The target is 5-formyltetrahydrofolate cyclo-ligase from Fusobacterium.

Target sequence: MEKRIIRNQIREKRELLSSFEVKETSEKIMKNLLESRYFQEAQIIMSYMSFKNEIDTHKINEAILKAGKKLLLPRTIGKNEMEAVEYGKGFQKGAMGIEEPIGDRYNGRIDLIVVPGIVFDEAGNRIGFGRGYYDRFLENYLDSVKVSIAYDFQLVEKIEAEKHDKKVDIIFLKNNMIEVKKY

Starting minibinder: VKLTEDERDDLTMGFRIMASALYSAPDSPATQEAAESLFRRVAAKLGEEFAREFMAEIYEAVRR

The two are predicted to dock like this:
């Protein structure tokens, strides 16, 4: 099945979820993630802000902060490129009353990256939002643990991977955790 | 409004990035400029009413 077609079918299934289903599933997935050794051992975590019926990341992001870990969030830096930015870094008011941004790009290591996607398979392949932001970003973080959070229906039998596509290492589901085999 | 696949992708990434900036650095002039730019781009493609509702969703998500 063509990637565009299956991506649309899965996205439409997600749009039909009730707010109760989103909330209940998100809470269970959050519990699974937060209890995992991957989360517990990580000190520098890249996350994102969820949209509509995506699994809700808000409480995950708050839990990162509450645990005293470093939270990173994405910022675009041109056409289809993004960078990590540390939460809470921001502009200080200048001496002449003009606010100027202070450089807040994060350039260090990242222990854990929560990677969004629309479709996943058990080999860790994913279909994202069609612009390649995360595939390009992940080129610089091959040693980071990559995790995704997904509804069960986002998991398909097989995705045809391209040479430059980046895989995830773990997929957290409502009642399961898929660890991708490495050879 | 019926959205193309590309529009859905762009709105998802636009939301994610704008919400991140508002969550992380709400008072920054750069954040304010990004919000105005996003509004204008969405309004140009999908209309002002849609753009207002889209921005309102972002502010609500950050405020939770």
């Amino acid at each position: 099945m063509e990637k565009r077609i299956i991506r649309n079918q899965i996205r439409e299934k997600r749009e039909l979820l009730s707010s109760f289903e989103v909330k209940e599933t998100s809470e269970k997935i959050m519990k699974n993630l937060l209890e995992s050794r991957y989360f517990q051992e990580a000190q520098i975590i890249m996350s994102y802000m969820s949209f509509k019926n995506e699994i809700d990341t808000h409480k995950i992001n708050e839990a990162i902060l509450k645990a005293g870990k470093k939270l990173l969030l994405p910022r675009t830096i041109g056409k289809n490129e993004m960078e990590a930015v540390e939460y809470g870094k921001g502009f200080q008011k200048g001496a002449m009353g003009i606010e100027e941004p202070i450089g807040d790009r994060y350039n260090g290591r990242i222990d854990l990256i929560v990677v969004p996607g629309i479709v996943f398979d058990e080999a860790g392949n994913r279909i994202g939002f069609g612009r390649g932001y995360y595939d390009r970003f992940l080129e610089n973080y091959l040693d980071s643990v990559k995790v995704s959070i997904a509804y069960d229906f986002q998991l398909v039998e097989k995705i045809e991977a391209e040479k430059h596509d980046k895989k995830v290492d773990i997929i957290f589901l409502k009642n399961n955790m898929i660890e991708v085999k490495k050879y | 409004v019926k959205l193309t696949e590309d529009e859905r992708d762009d709105l998802t990434m636009g939301f994610r990035i704008m919400a991140s900036a508002l969550y992380s650095a709400p008072d920054s002039p750069a954040t304010q400029e990004a919000a105005e730019s996003l509004f204008r781009r969405v309004a140009a493609k999908l209309g002002e009413e849609f753009a207002r509702e889209f921005m309102a969703e972002i502010y609500e998500a950050v405020r939770r």

Every gain, loss and neutral effect described here is a computational estimate, and the structures too are computed rather than measured.

With the starting design as the reference, what does R16H in the binder's first helix do?

Result: It is predicted to be advantageous, and this candidate becomes the reference. Like arginine, histidine rests against target Y48, P116 and F129, but a hydrogen bond replaces the salt bridge to target E54. A compact polar ring may suit this largely aromatic pocket better than a long charged chain.

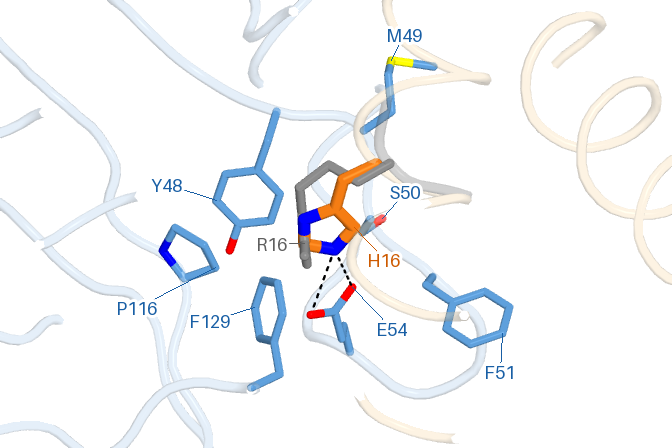
R16H is shown with the old side chain gray, the new one orange, and target residues, including Y48, E54 and F129, blue. In every panel, a dashed line is a polar contact in that particular model; the text follows the consensus of the predictions, so the two can differ.

How does Y23L, farther along that helix, compare?

Result: It scores far below the reference and is dropped. Leucine still meets target M49, L73 and Y87, but binder S24 loses its hydrogen bond to the backbone of target G88. The larger tyrosine may fill this hydrophobic patch in a way that keeps the helix end seated.

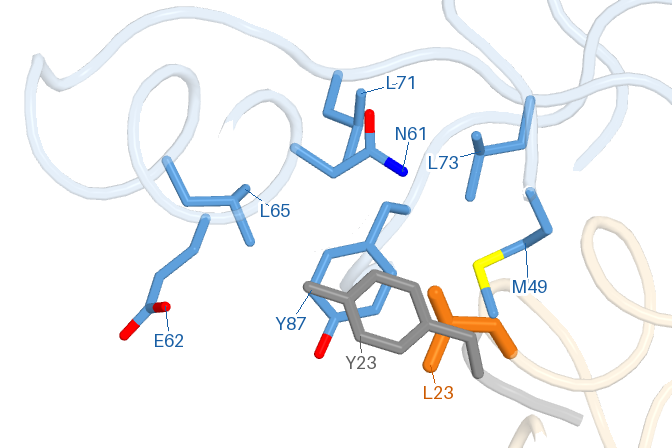
Y23L is shown among target M49, L73 and Y87.

What if R8K and F15H in the first helix accompany A61S and V62A in the third?

Result: This candidate outperforms the reference in silico, and all four edits are carried forward. Binder H15 keeps phenylalanine's contact with target F51 and adds a hydrogen bond to the backbone of target S50. Binder S61 supplements a backbone hydrogen bond to target H58 with one from its side chain. Binder K8 preserves the salt bridge to target E15, while position 62 still only grazes target M49. The new hydrogen bonds plausibly help, though no edit is tested alone.

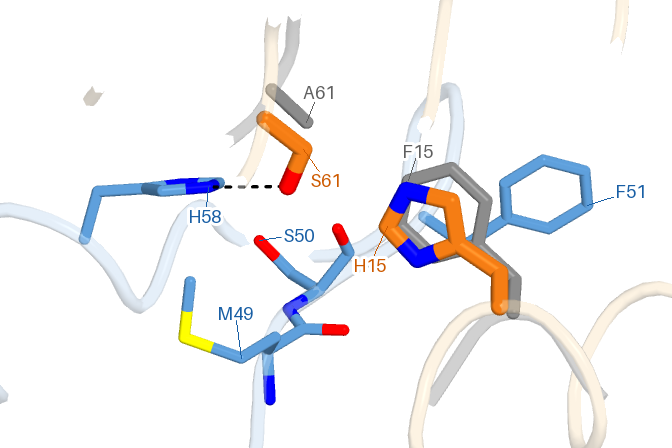
F15H and A61S appear with target S50, F51 and H58.

How does the binder respond to E5D, D9W and T12M in the first helix, plus T31Y in the second?

Result: The set is predicted to be very damaging and is discarded. Binder W9, M12 and Y31 newly reach target I118, E54 and R75, respectively, but the salt bridges from binder D9 to target R7 and R11 vanish. Added bulk may be a poor exchange for charge pairing, although the edits cannot be separated.

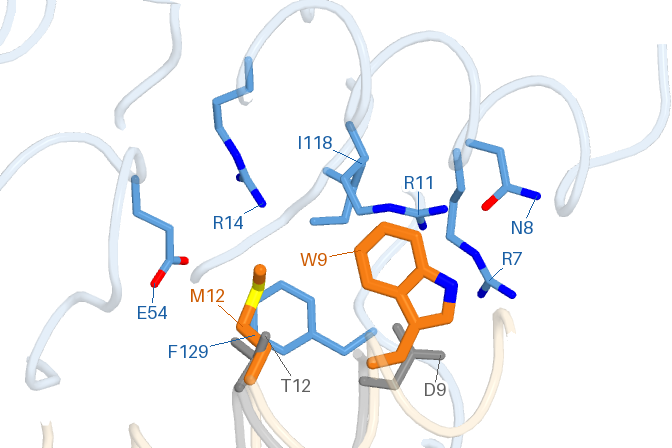
D9W and T12M are drawn with target R7, R11, E54 and F129.

What follows from K8E, H16R and A21R in the first helix, with S61A in the third?

Result: The candidate ranks much lower, so the reference stays. Binder E8 puts a negative charge beside target E15, formerly lysine's partner, and binder A61 gives up the hydrogen bonds to target H58. Position 16 returns to the less favored arginine. Together these probably outweigh the new contact between binder R21 and target F91.

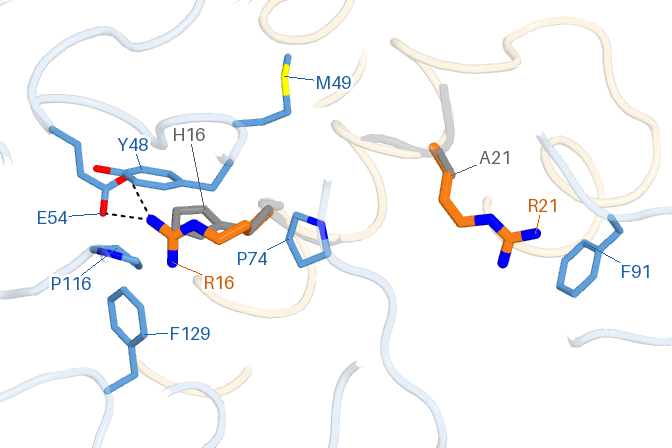
H16R and A21R are shown with target Y48, E54, F91 and F129.

Where do K8E, L11Q, T12S and H16N, all in the first helix, leave the design?

Result: They are expected to reduce affinity sharply, and none is kept. The binder shifts on the target, and its salt bridge to target E15 is gone. Binder S12 loses target F51, while binder N16 keeps a hydrogen bond to target E54 but leaves target P116 and F129. The smaller side chains may underfill this aromatic region.

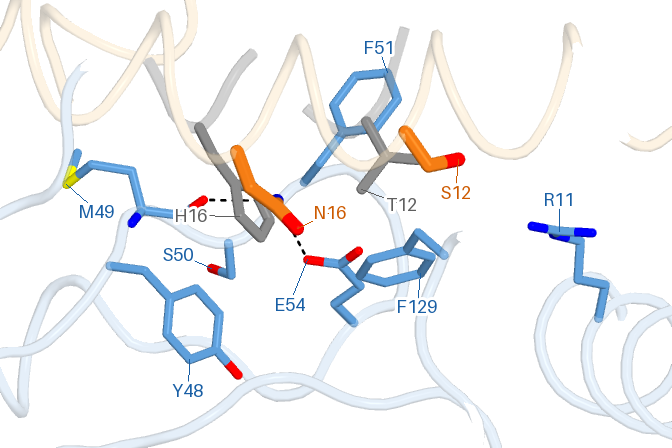
H16N and T12S appear near target Y48, F51, E54 and F129.

Does removing a first-helix side chain with S20G matter?

Result: The edit is predicted to be tolerated, ranking about level, and the reference keeps serine. Serine lies against target L73, whereas glycine only brushes it, and binder Y23 loses contact with it too. The serine side chain therefore seems to contribute little.

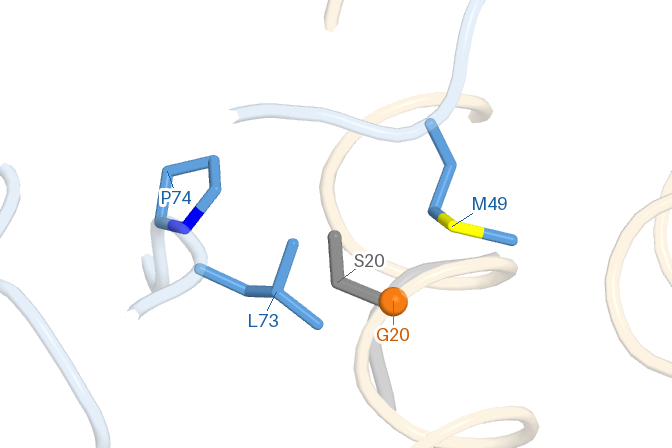
S20G is shown beside target M49, L73 and P74.

What happens with H15L, Y23S and S24Y in the first helix and S28V in the following loop?

Result: The candidate greatly underperforms in silico and is set aside. Its placement on the target is too uncertain for new contacts to be read. In the reference, binder H15, S24 and S28 all hydrogen bond to the target backbone and binder Y23 covers a hydrophobic patch, so several anchors may be lost at once.

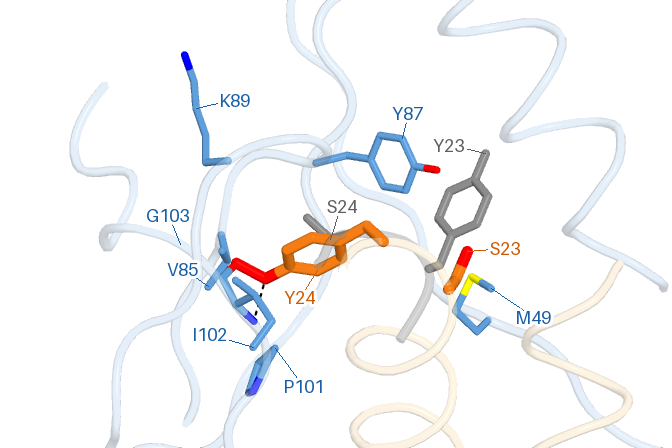
S24Y and Y23S are drawn with target M49, Y87 and K89.

How do the first-helix edits K8R, D9E, M13Y and Y23L fare together?

Result: They score far below the reference, which stands. No reliable bound arrangement emerges, so contacts cannot explain the drop. Y23L was very costly alone and is a likely contributor, which leaves the effects of the other edits unknown.

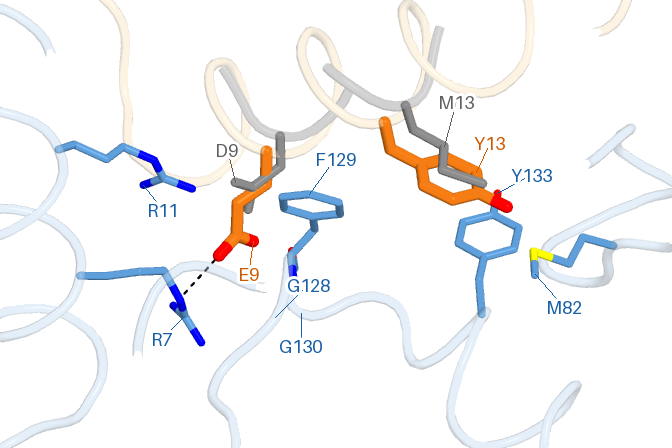
D9E and M13Y appear with target R7, R11, F129 and Y133.

What is the effect of D10N, L11I and Y23W in the first helix, with S28A in the loop?

Result: This combination ranks lower and is not adopted. Tryptophan keeps tyrosine's partners and extends to target N61, L65 and L71. However, binder N10 loses aspartate's salt bridge to target R131, and binder A28 loses the hydrogen bond to the backbone of target F91. These polar losses may outweigh the wider packing, or tryptophan itself may fit less well.

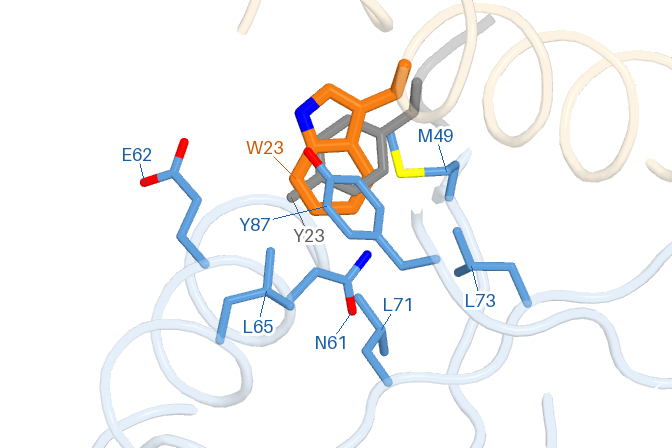
Y23W is shown among target M49, L65, L71, L73 and Y87.

What about E5Q, D6E and D9S early in the first helix, together with A25F in the loop?

Result: They are expected to reduce affinity, and the reference is unchanged. Binder Q5 and S9 offer target R11 hydrogen bonds in place of salt bridges, and the bridge to target R7 disappears. Binder F25 gains contacts that include target V85 and I102, but neighboring binder S24 loses its hydrogen bond. Again, extra packing does not seem to repay lost polar pairing.

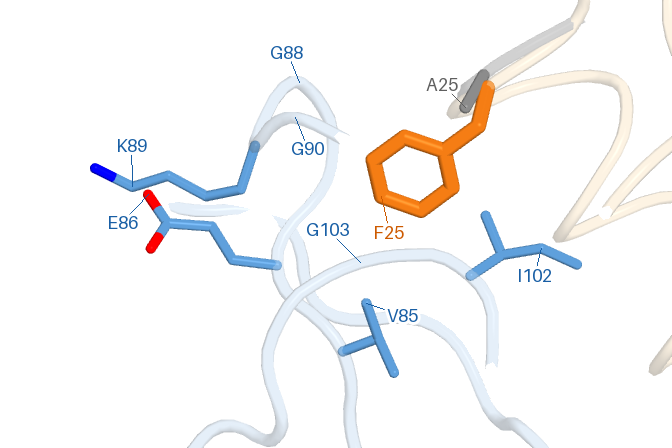
A25F is drawn with target V85, K89, G90 and I102.

How does a candidate carrying E5D, T12R, E33P and A62V, spread over all three helices, compare?

Result: It is predicted to be strongly damaging and goes no further. Binder R12 keeps threonine's contacts with target F51 and F129 and gains a salt bridge to target E54, but comes close to the positive target R14. Binder P33 removes a salt bridge to target K93 and may strain the second helix. Either edit could contribute.

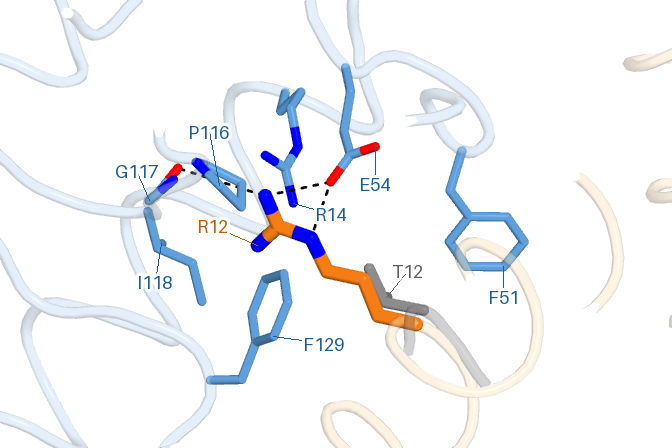
T12R appears among target R14, F51, E54 and F129.

What does S20A, which removes a hydroxyl from the first helix, change?

Result: The candidate ranks about the same, and serine stays. Alanine touches target L73 just as serine does. Together with the glycine result, this suggests that the hydroxyl is dispensable and that several small residues fit.

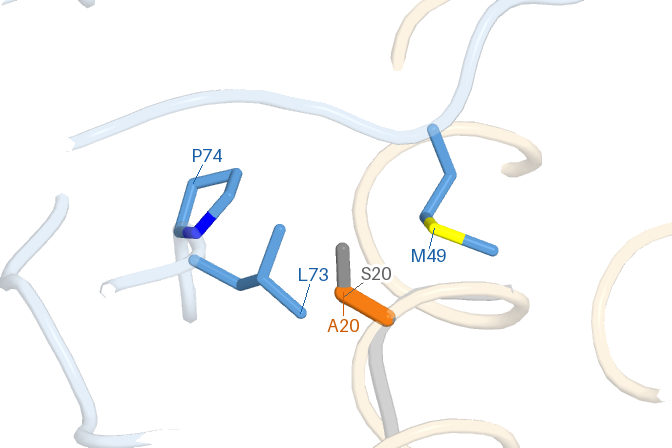
S20A is shown next to target M49, L73 and P74.

How does R64F, at the binder's C-terminal end, fare?

Result: It underperforms in silico and is left out. Arginine only skims target H58 and E62, whereas phenylalanine settles against both and against target M49. Meanwhile, binder S24 loses its contact with target Y87 and its hydrogen bond to target G88. The new packing may come at the expense of the first helix's seating.

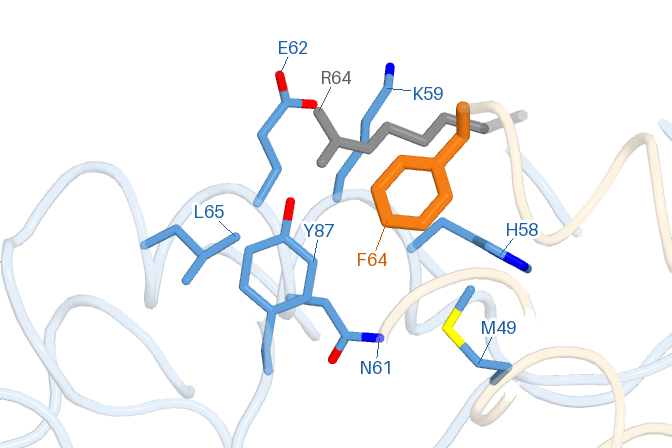
R64F is drawn with target M49, H58 and E62.

What comes of H16L and S24V in the first helix, A30L in the second and S61L in the third?

Result: The candidate ranks far lower, and the reference holds. The modelled complex is too uncertain to interpret. Still, these nonpolar side chains cannot reproduce the side-chain hydrogen bonds to target E54, G88 and H58, which is a plausible cause.

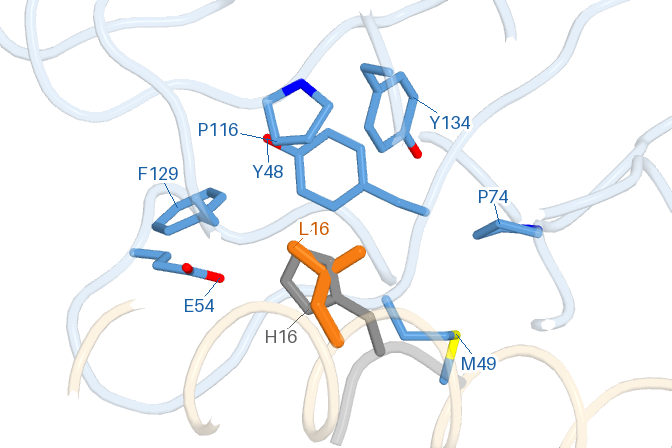
H16L appears among target Y48, E54, P116 and F129.

Does A30V, near the start of the second helix, make a difference?

Result: It is predicted to be tolerated, with no clear gain, and is not retained. Alanine contacts target Q92, while valine contacts target F91 instead, apparently an even trade.

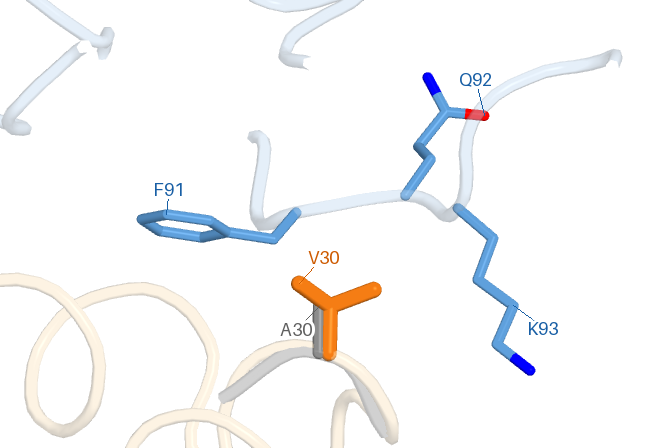
A30V is shown with target F91, Q92 and K93.

The best design overall is the third candidate, which carries R8K, F15H, R16H, A61S and V62A and scores far above the starting design.

Final sequence: VKLTEDEKDDLTMGHHIMASALYSAPDSPATQEAAESLFRRVAAKLGEEFAREFMAEIYESARR

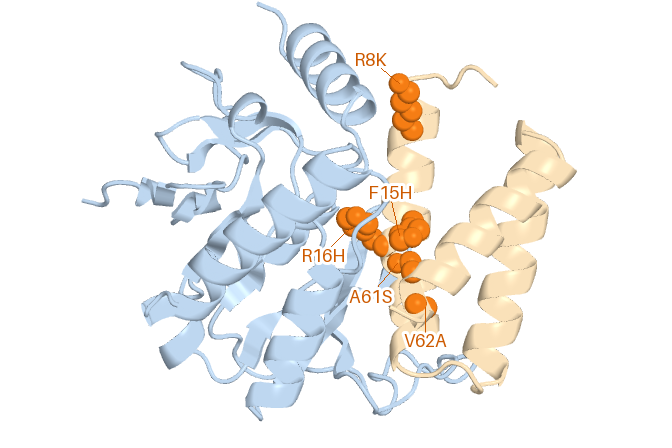
The whole final complex is shown with the target pale blue, the binder pale orange, and side chains that differ from the start as orange spheres.

The predictions favor a binder whose first helix carries most of the interface. Its early turns match the target's charges: acidic binder E5, D9 and D10 meet the target arginines R7, R11 and R131, and a positive residue at binder position 8 pairs with target E15. In the middle, binder T12 lies against target F51 and F129, while histidines at binder positions 15 and 16 combine ring packing with hydrogen bonding. Farther along, the favored pattern is a small residue at binder position 20, tyrosine at 23 and a serine at 24 that bonds to the target backbone. From the third helix, binder S61 offers a hydroxyl to target H58. Single edits support the preferences at positions 16, 20 and 23, whereas the rest are inferred from contacts and grouped edits.

The predictions disfavor leucine at binder position 23 and phenylalanine at 64. They also disfavor combinations that remove the acidic side chains, place like charges beside target R14 or E15, or trade hydrogen bonds for hydrophobic bulk, even when the binder touches more of the target as a result.